# An antibody Fv against an S4 domain-containing protein

The starting design is an antibody Fv set against an RNA-binding S4 domain-containing protein from Eubacteriales. All structures and outcomes here are model predictions, and experiments might show something different.

Target: MKQQISIDTPFIRLCDLLKYSGAAETGGQAKLVIQSGEVLVNGEVCTMRGKKLYHGDVAAYGGAEYEVCAPSSGSPAPEDPDTAAQPNTPHAGT

Starting design: VH: QVQLVESGPGLVQPSQSLSITCTVSGFSLTRDAVHWVRQSPGKGLEWLGVIFVNGKTWYNAAFISRLSITKDNSKSQVFFKMNSLQPNDTAVYYCDRYSGLKYALDYWGQGTLVTVSA VL: DVLMTQSPLSLPVSLGDQASISCRSSQTLSSKNGNNYLEWYLQKPGQSPKLLIYKVSERHYGVPDRFSGSGSGTDFTLKISRVEAEDLGVYYCFQSFQNQATFGGGTKLEIK

Predicted structure:
Amino acid sequence: MKQQISIDTPFIRLCDLLKYSGAAETGGQAKLVIQSGEVLVNGEVCTMRGKKLYHGDVAAYGGAEYEVCAPSSGSPAPEDPDTAAQPNTPHAGT
Amino acid sequence: QVQLVESGPGLVQPSQSLSITCTVSGFSLTRDAVHWVRQSPGKGLEWLGVIFVNGKTWYNAAFISRLSITKDNSKSQVFFKMNSLQPNDTAVYYCDRYSGLKYALDYWGQGTLVTVSA
Amino acid sequence: DVLMTQSPLSLPVSLGDQASISCRSSQTLSSKNGNNYLEWYLQKPGQSPKLLIYKVSERHYGVPDRFSGSGSGTDFTLKISRVEAEDLGVYYCFQSFQNQATFGGGTKLEIK
């Protein structure tokens, strides 16, 4: 079962994606499930909690899939800034 | 061997709540999600909702106001509750395992018939 | 919601015939990694539904190779190259894209 996760940056780290999507409640929980080998990235087991996921990349955990939706190359969509008041887009600044 | 068994009341009066217990074996609720599906002559198969390994739930939008799915991992049980039943809620109710490898409902319970009296 | 439309509703066949069942979604089911989240289930008389095909074209364990799934985007097909008596029943397509899942209305495969 797949959910698309919108971000306003070129990428998101795997641990942040799991927290942001609600697949994990805390960074500690995200770390545990990633390092135990329970998380797939594009169909392959990934134990790197800092793995960068770009537009179209898919993380899978616990019967759900989370597809990263980033802005297209060249520019973010010129959507109304006021409608961006639902800020579910984390920054991958670390 | 993977198995799911639904246990429900059989007969429910109009406006009452339905409670079904799904008991699972051969897999862990900490590793695989469980979906709920019902089947009626008028509507065929309807997906009702899912509970994921972390306890997060997604519900069919048509049922979200009256549906609650919970679980107890240590008892290997998933609990389905639906409020305000009417005669058109008469159906066979299934719990299903969602495979993390196939992304599909690869094991189904035998189902439990729930009849809402007219 | 994603609507799933199956056709035909009833498919009468003779044993040994090829059968073809269509499923159309109201939205694309494609992801950028090439996955389409579409499955096929068979319900034989008096039984629970059983998984046949997942990810559009992958056969579940024990499913004969006379079953094949194909399609992408919004249009999907299940084919049976030579229908056998054990293949009779109701076929359902199913999608689980975008946190809402829906079944098609079903196609009854029956002897003519």

Numbering runs sequentially along each chain. Binder residues are marked heavy or light.

Heavy W47, W58 and Y98 and light S96 gather around the target's M1, while light CDR3 hydrogen-bonds to the backbone of target K2. Heavy CDR2 reaches the target's loops at G62–G63 and A23. Each trial mutates the incumbent, the best design so far, and is compared with it.

## Heavy Y to R at position 103, light S to I at position 96

Heavy Y103 rests against target A60 and E65; light S96 touches target M1 and pairs backbones with K2. How do arginine and isoleucine fare?

Predicted affinity falls sharply, and no reliable pose emerges. A branched side chain may crowd the backbone pairing, but either mutation could be responsible.

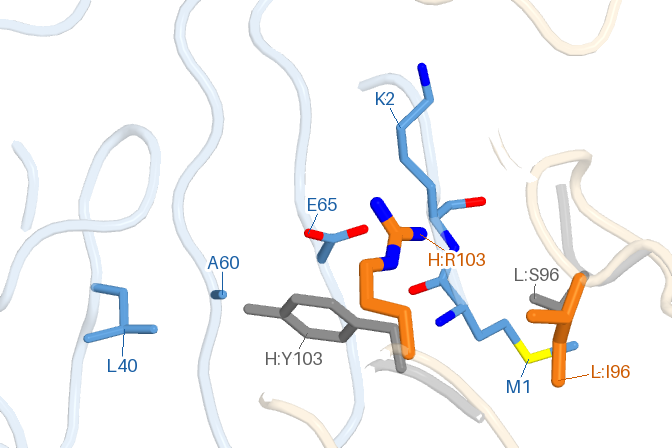
Heavy Y103R and light S96I on the earlier pose near target M1, K2, A60 and E65, with old side chains gray, new ones orange and target residues blue. Here and below, any dashes link polar atoms that lie close in one sampled model; the text follows the consensus of the predictions, so the two can differ.

## Heavy Y to R at position 103, light Y to H at position 37

Light Y37 touches target K2 and hydrogen-bonds to E65. What if it becomes histidine, alongside the same arginine?

The pair is predicted to be neutral, and the incumbent stays. Heavy R103 forms a salt bridge with target E65, which light H37 only grazes. The pose shifts and heavy Y98 loses target M1, so gains and losses may cancel.

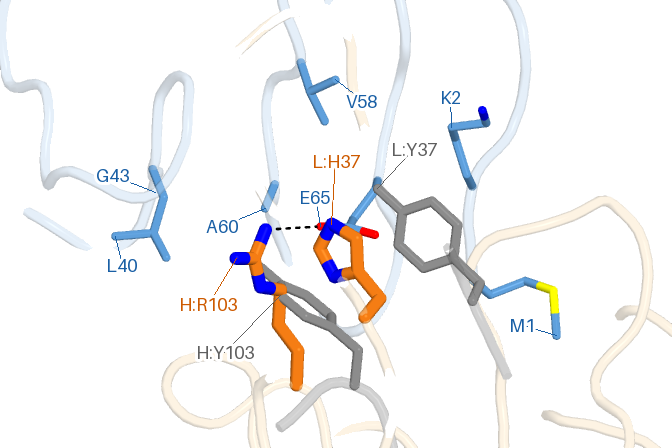
Heavy Y103R and light Y37H near target K2, A60 and E65.

## Light S to A at position 31

Light S31, in CDR1, only brushes target K2 and E67. Does removing its hydroxyl matter?

The mutation is predicted to be deleterious, leaving the pose uncertain. A polar group may suit these charged neighbors, though such faint contacts explain little.

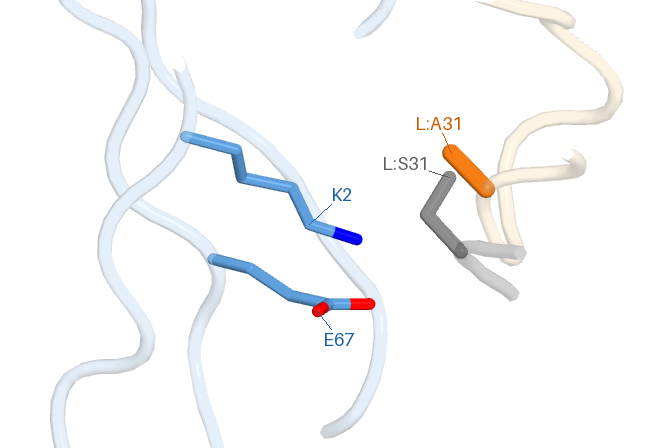
Light S31A near target K2 and E67.

## Heavy V to I at position 53, light S to N at position 31

Heavy V53 lies against target G62. What happens when both it and the marginal light S31 grow slightly?

The variant is predicted to bind more weakly and cannot be placed reliably. Room beside the target's loop may be limited, but neither mutation is isolated.

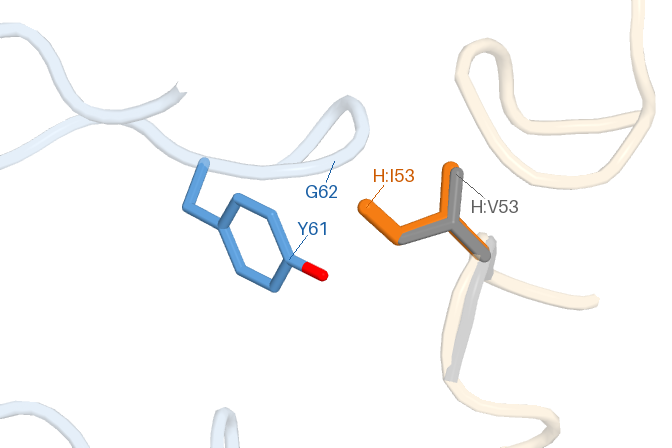
Heavy V53I on the earlier pose near target Y61 and G62.

## Heavy Y to D at position 98, light S to V at position 96

Heavy Y98 hydrogen-bonds to target M1's backbone and touches M1 and G63; light S96 also adjoins M1. What do aspartate and valine do?

The modelled interface deteriorates badly, with no dependable pose. Aspartate lacks tyrosine's reach and valine adds branching, so either could unsettle the M1 site.

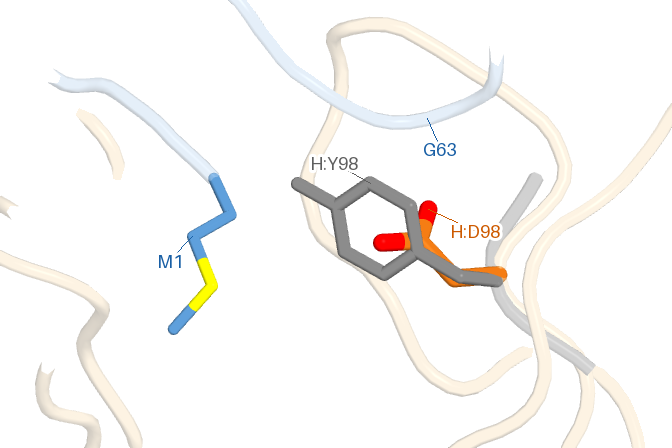
Heavy Y98D on the earlier pose near target M1 and G63.

## Heavy A to Q at position 33, light S to E at position 31

Heavy A33 skims target G62 and G63, as light S31 skims K2 and E67. How do longer polar side chains fare?

They are expected to hurt, and the pose is unresolved. Crowding by glutamine or repulsion between glutamate and target E67 could contribute.

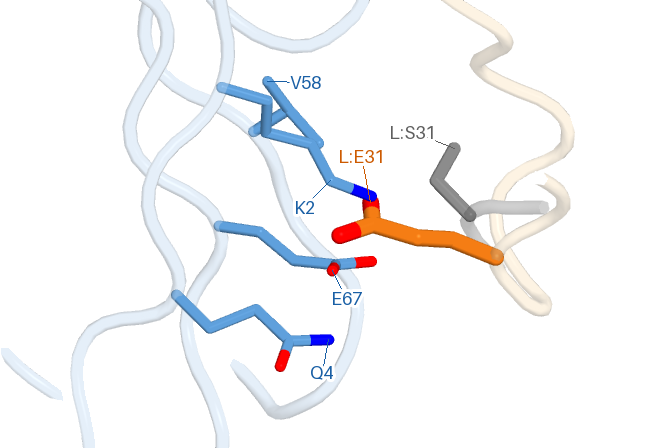
Light S31E on the earlier pose near target K2, Q4, V58 and E67.

## Heavy V to T at position 50, light A to N at position 101

Both old residues make faint contact with target M1. What does added polarity do?

Predicted affinity falls, and the placement becomes doubtful. Methionine's greasy side chain may prefer nonpolar surroundings.

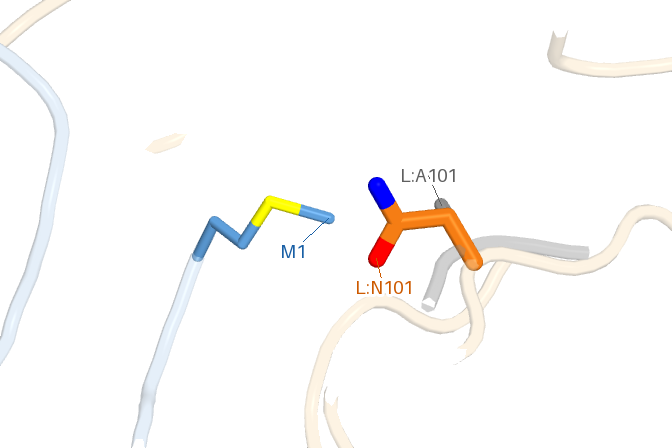
Light A101N on the earlier pose near target M1.

## Heavy N to I at position 54, light A to M at position 101

Heavy N54 hydrogen-bonds to target A23's backbone, and light A101 borders M1. What about hydrophobic replacements?

This pair is predicted to be strongly deleterious, with no trustworthy pose. Isoleucine's side chain cannot make that bond, and methionine may overfill the M1 site; their effects cannot be separated.

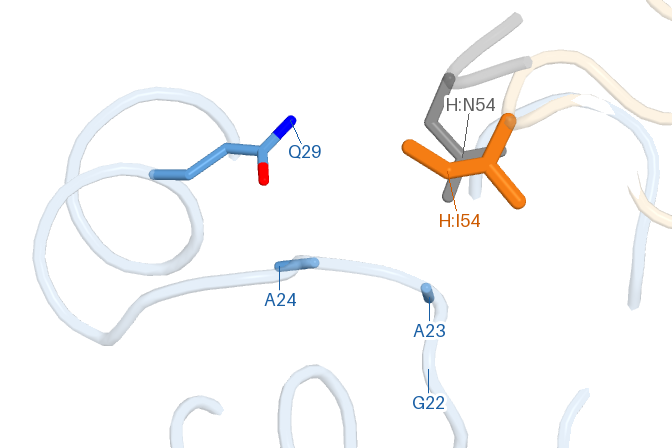
Heavy N54I near target G22, A23, A24 and Q29.

## Heavy Y to F at position 98

Heavy Y98 touches target M1 and G63 and bonds to M1's backbone. What follows from keeping only its ring?

The design is predicted to bind more weakly, and its pose is unclear. Only the hydroxyl is removed, suggesting that its hydrogen bond helps position the binder.

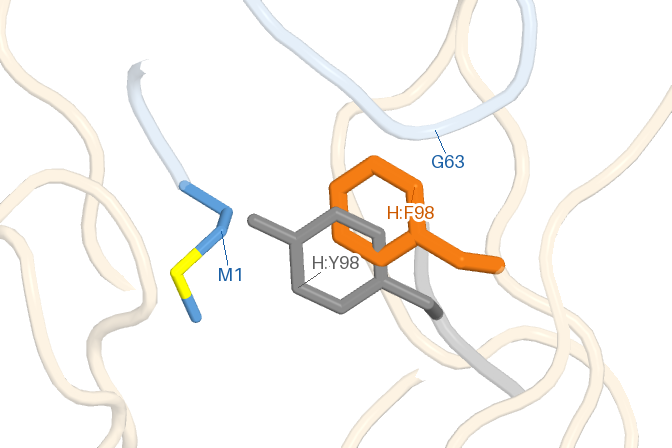
Heavy Y98F near target M1 and G63.

## Heavy G to D at position 100

Heavy G100, in CDR3, has no consistent contact with the target. What does an aspartate do here?

Predicted affinity rises greatly, and this becomes the incumbent. The pose shifts, with heavy D100 touching target A60 and Y61 and hydrogen-bonding to the backbones of G62 and G63. Carboxylates are good partners for a loop's exposed backbone NH groups, which probably outweighs the like charge of nearby target E65.

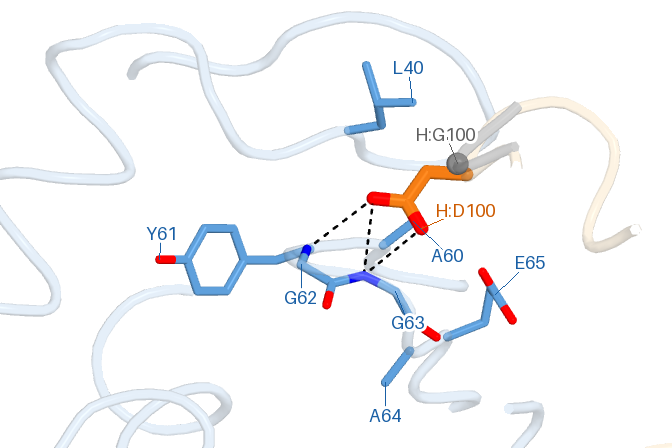
Heavy G100D, with the old binder laid onto the new pose, near target A60 through E65.

## Heavy F to L at position 52, heavy Y to W at position 103

Heavy F52 now touches target M1 and G63. Heavy Y103 contacts target K2, V58 and E65, and its backbone bonds to K2. How do leucine and tryptophan compare?

The modelled interface improves, and both mutations are carried forward. Heavy W103 keeps the same partners, while heavy L52 retains only target G63 and heavy W47 regains M1. The larger ring may cover its patch better, but neither mutation can be credited alone.

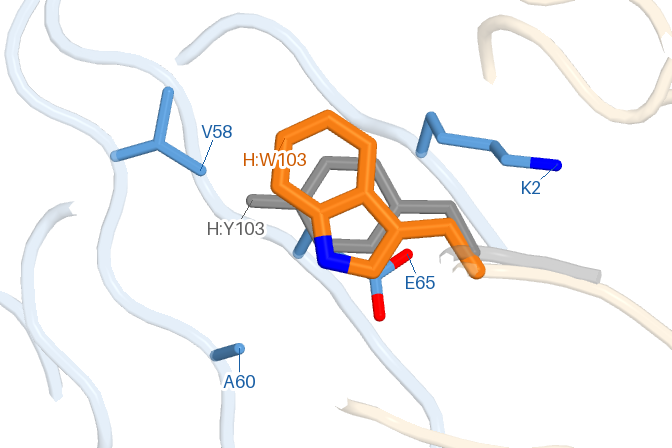
Heavy Y103W near target K2, V58, A60 and E65.

## Heavy Y to F at position 98, in the current incumbent

Heavy Y98 now hydrogen-bonds to target E65 as well as M1's backbone. What does phenylalanine do in this setting?

Predicted affinity drops steeply. Heavy F98 keeps only its contact with target G63, and the pose shifts. The hydroxyl apparently ties the target's N-terminus and E65 to the binder.

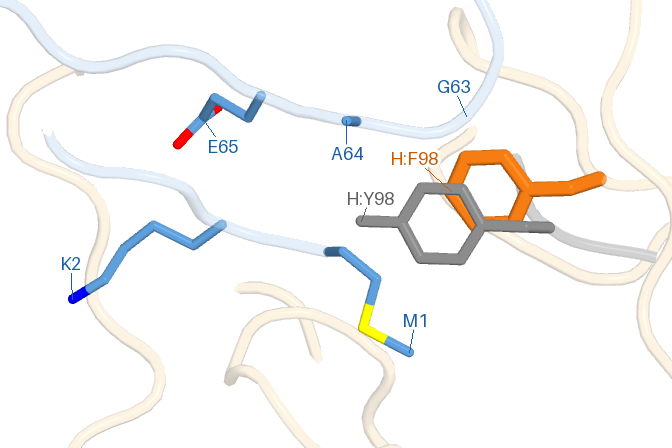
Heavy Y98F near target M1, K2, G63, A64 and E65.

## Heavy K to L at position 56

Heavy K56, in CDR2, hydrogen-bonds to target G22's backbone. How does leucine fare?

It is expected to hurt. Heavy L56 scarcely reaches target G22, and contacts with target E38 and Q3 disappear elsewhere. An exposed backbone probably suits lysine's amine better than a hydrocarbon.

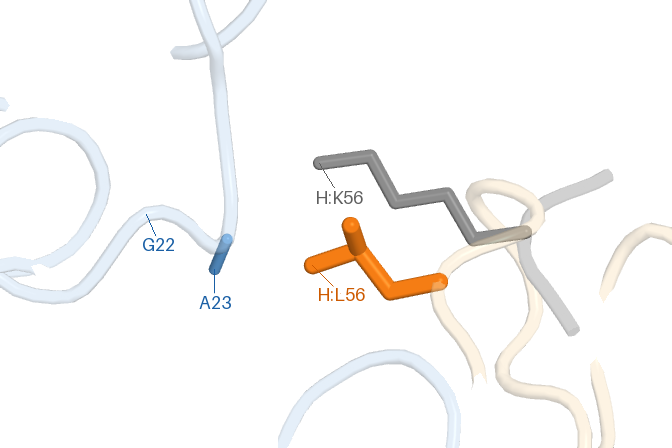
Heavy K56L near target G22 and A23.

## Light S to N at position 31

Light S31 now hydrogen-bonds to target E67. What does asparagine do by itself?

Predicted affinity is essentially unchanged, so serine stays. Light N31 touches target E67 without that bond, and light K32 gains target H55 while losing its bond to Q4. This pose seems to tolerate either small polar residue.

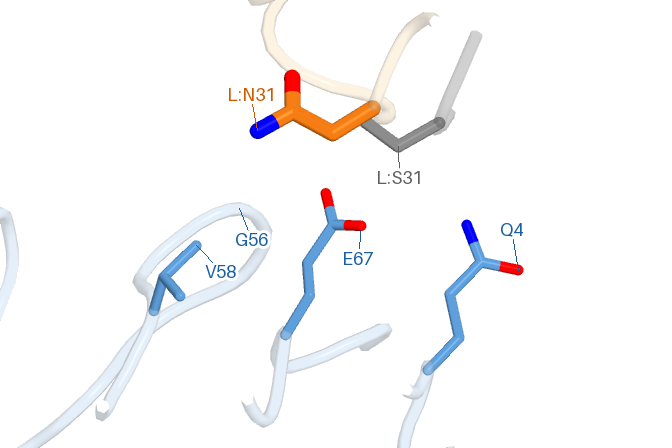
Light S31N near target Q4, G56, V58 and E67.

## Light K to R at position 32, light F to W at position 97

Light K32 bonds through its backbone to target Q4, and light F97 lies against target K2 and Q4. What do arginine and tryptophan do?

The pair is predicted to be beneficial and joins the incumbent. Light R32 adds a hydrogen bond to target S6 and contact with C69, while light W97 keeps the same partners. Arginine's broader head may help, though it is not tested alone. Heavy K56 loses its bond to target G22, so that bond appears dispensable here.

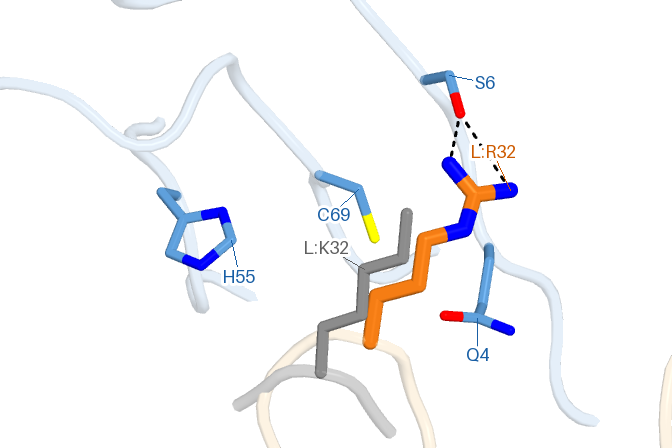
Light K32R near target Q4, S6, H55 and C69.

## Heavy H to N at position 35, heavy D to Y at position 100

Heavy H35 touches target M1, and heavy D100 bonds to the target's G62–G63 backbone near E65. What happens with asparagine and tyrosine?

The variant is predicted to bind far more weakly. Heavy N35 loses steady target contact, and heavy Y100 meets target L40 instead of the loop. Losing the loop bonds probably costs more than removing the like charge gains, though both mutations may contribute.

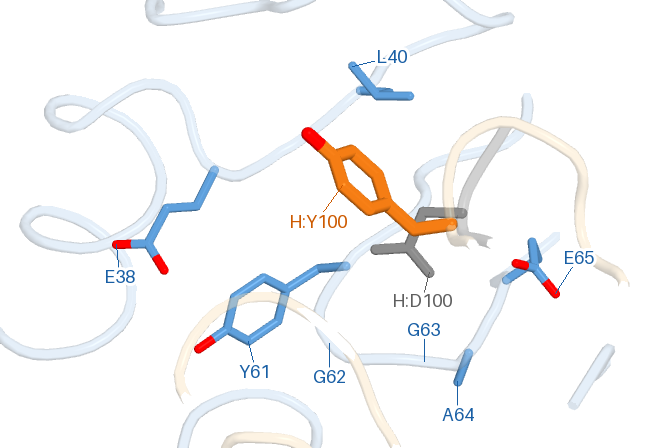
Heavy D100Y near target L40, G62, G63 and E65.

## Heavy W to Q at position 58

Heavy W58 lies against target M1. How does glutamine compare?

The modelled interface deteriorates. Heavy Q58 hardly meets target M1, and light-chain bonds to target Q3, Q4 and S6 vanish. The broad ring may steady the whole N-terminal strand.

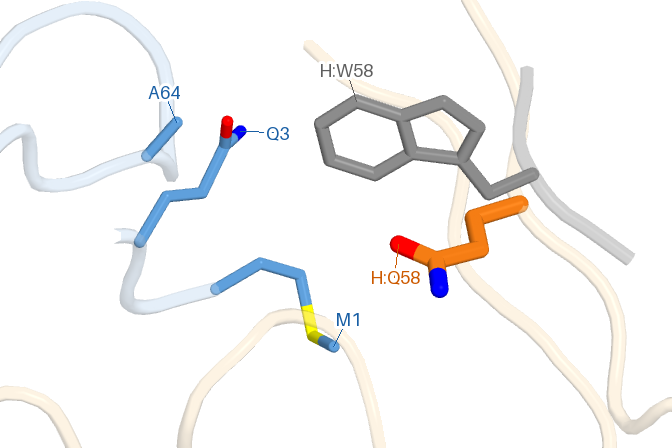
Heavy W58Q near target M1, Q3 and A64.

## What this target wants from a binder

The best design carries heavy D100, L52 and W103 with light R32 and W97. It is predicted to bind far more tightly than the start, in a confidently modelled pose.

Final design: VH: QVQLVESGPGLVQPSQSLSITCTVSGFSLTRDAVHWVRQSPGKGLEWLGVILVNGKTWYNAAFISRLSITKDNSKSQVFFKMNSLQPNDTAVYYCDRYSDLKWALDYWGQGTLVTVSA VL: DVLMTQSPLSLPVSLGDQASISCRSSQTLSSRNGNNYLEWYLQKPGQSPKLLIYKVSERHYGVPDRFSGSGSGTDFTLKISRVEAEDLGVYYCFQSWQNQATFGGGTKLEIK

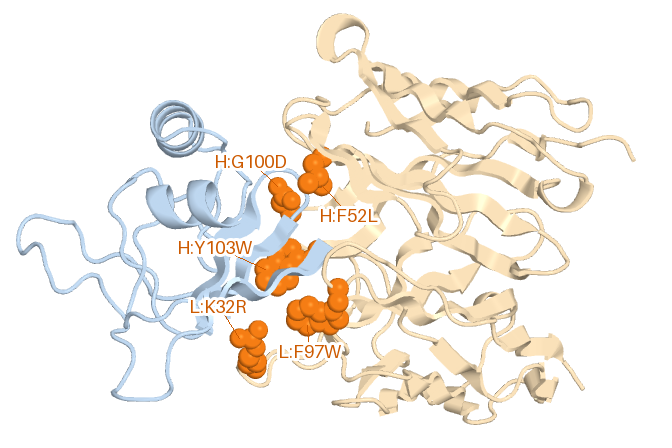
The final complex, with the target pale blue, the binder pale orange and side chains that differ from the start as orange spheres.

The predictions favor gripping both the target's N-terminal strand and its G62–G63 loop. The clearest preferences are aspartate at heavy 100 for the loop's backbone, tyrosine's hydroxyl at heavy 98 for target M1 and E65, and tryptophan at heavy 58 against M1.

Light S96 and Q98 pair with target K2's backbone, and light E39 complements its charge. Tryptophans at heavy 103 and light 97, leucine at heavy 52 and arginine at light 32 are favored, though only as members of paired mutations. Small polar residues suit light 31, beside target E67.

The predictions disfavor removing the heavy Y98 hydroxyl, trading heavy W58 for glutamine, or replacing heavy K56 with leucine. With less certainty, they also argue against branching at light 96, enlarging light A101, and giving up the polar side chains at heavy 54 and 100.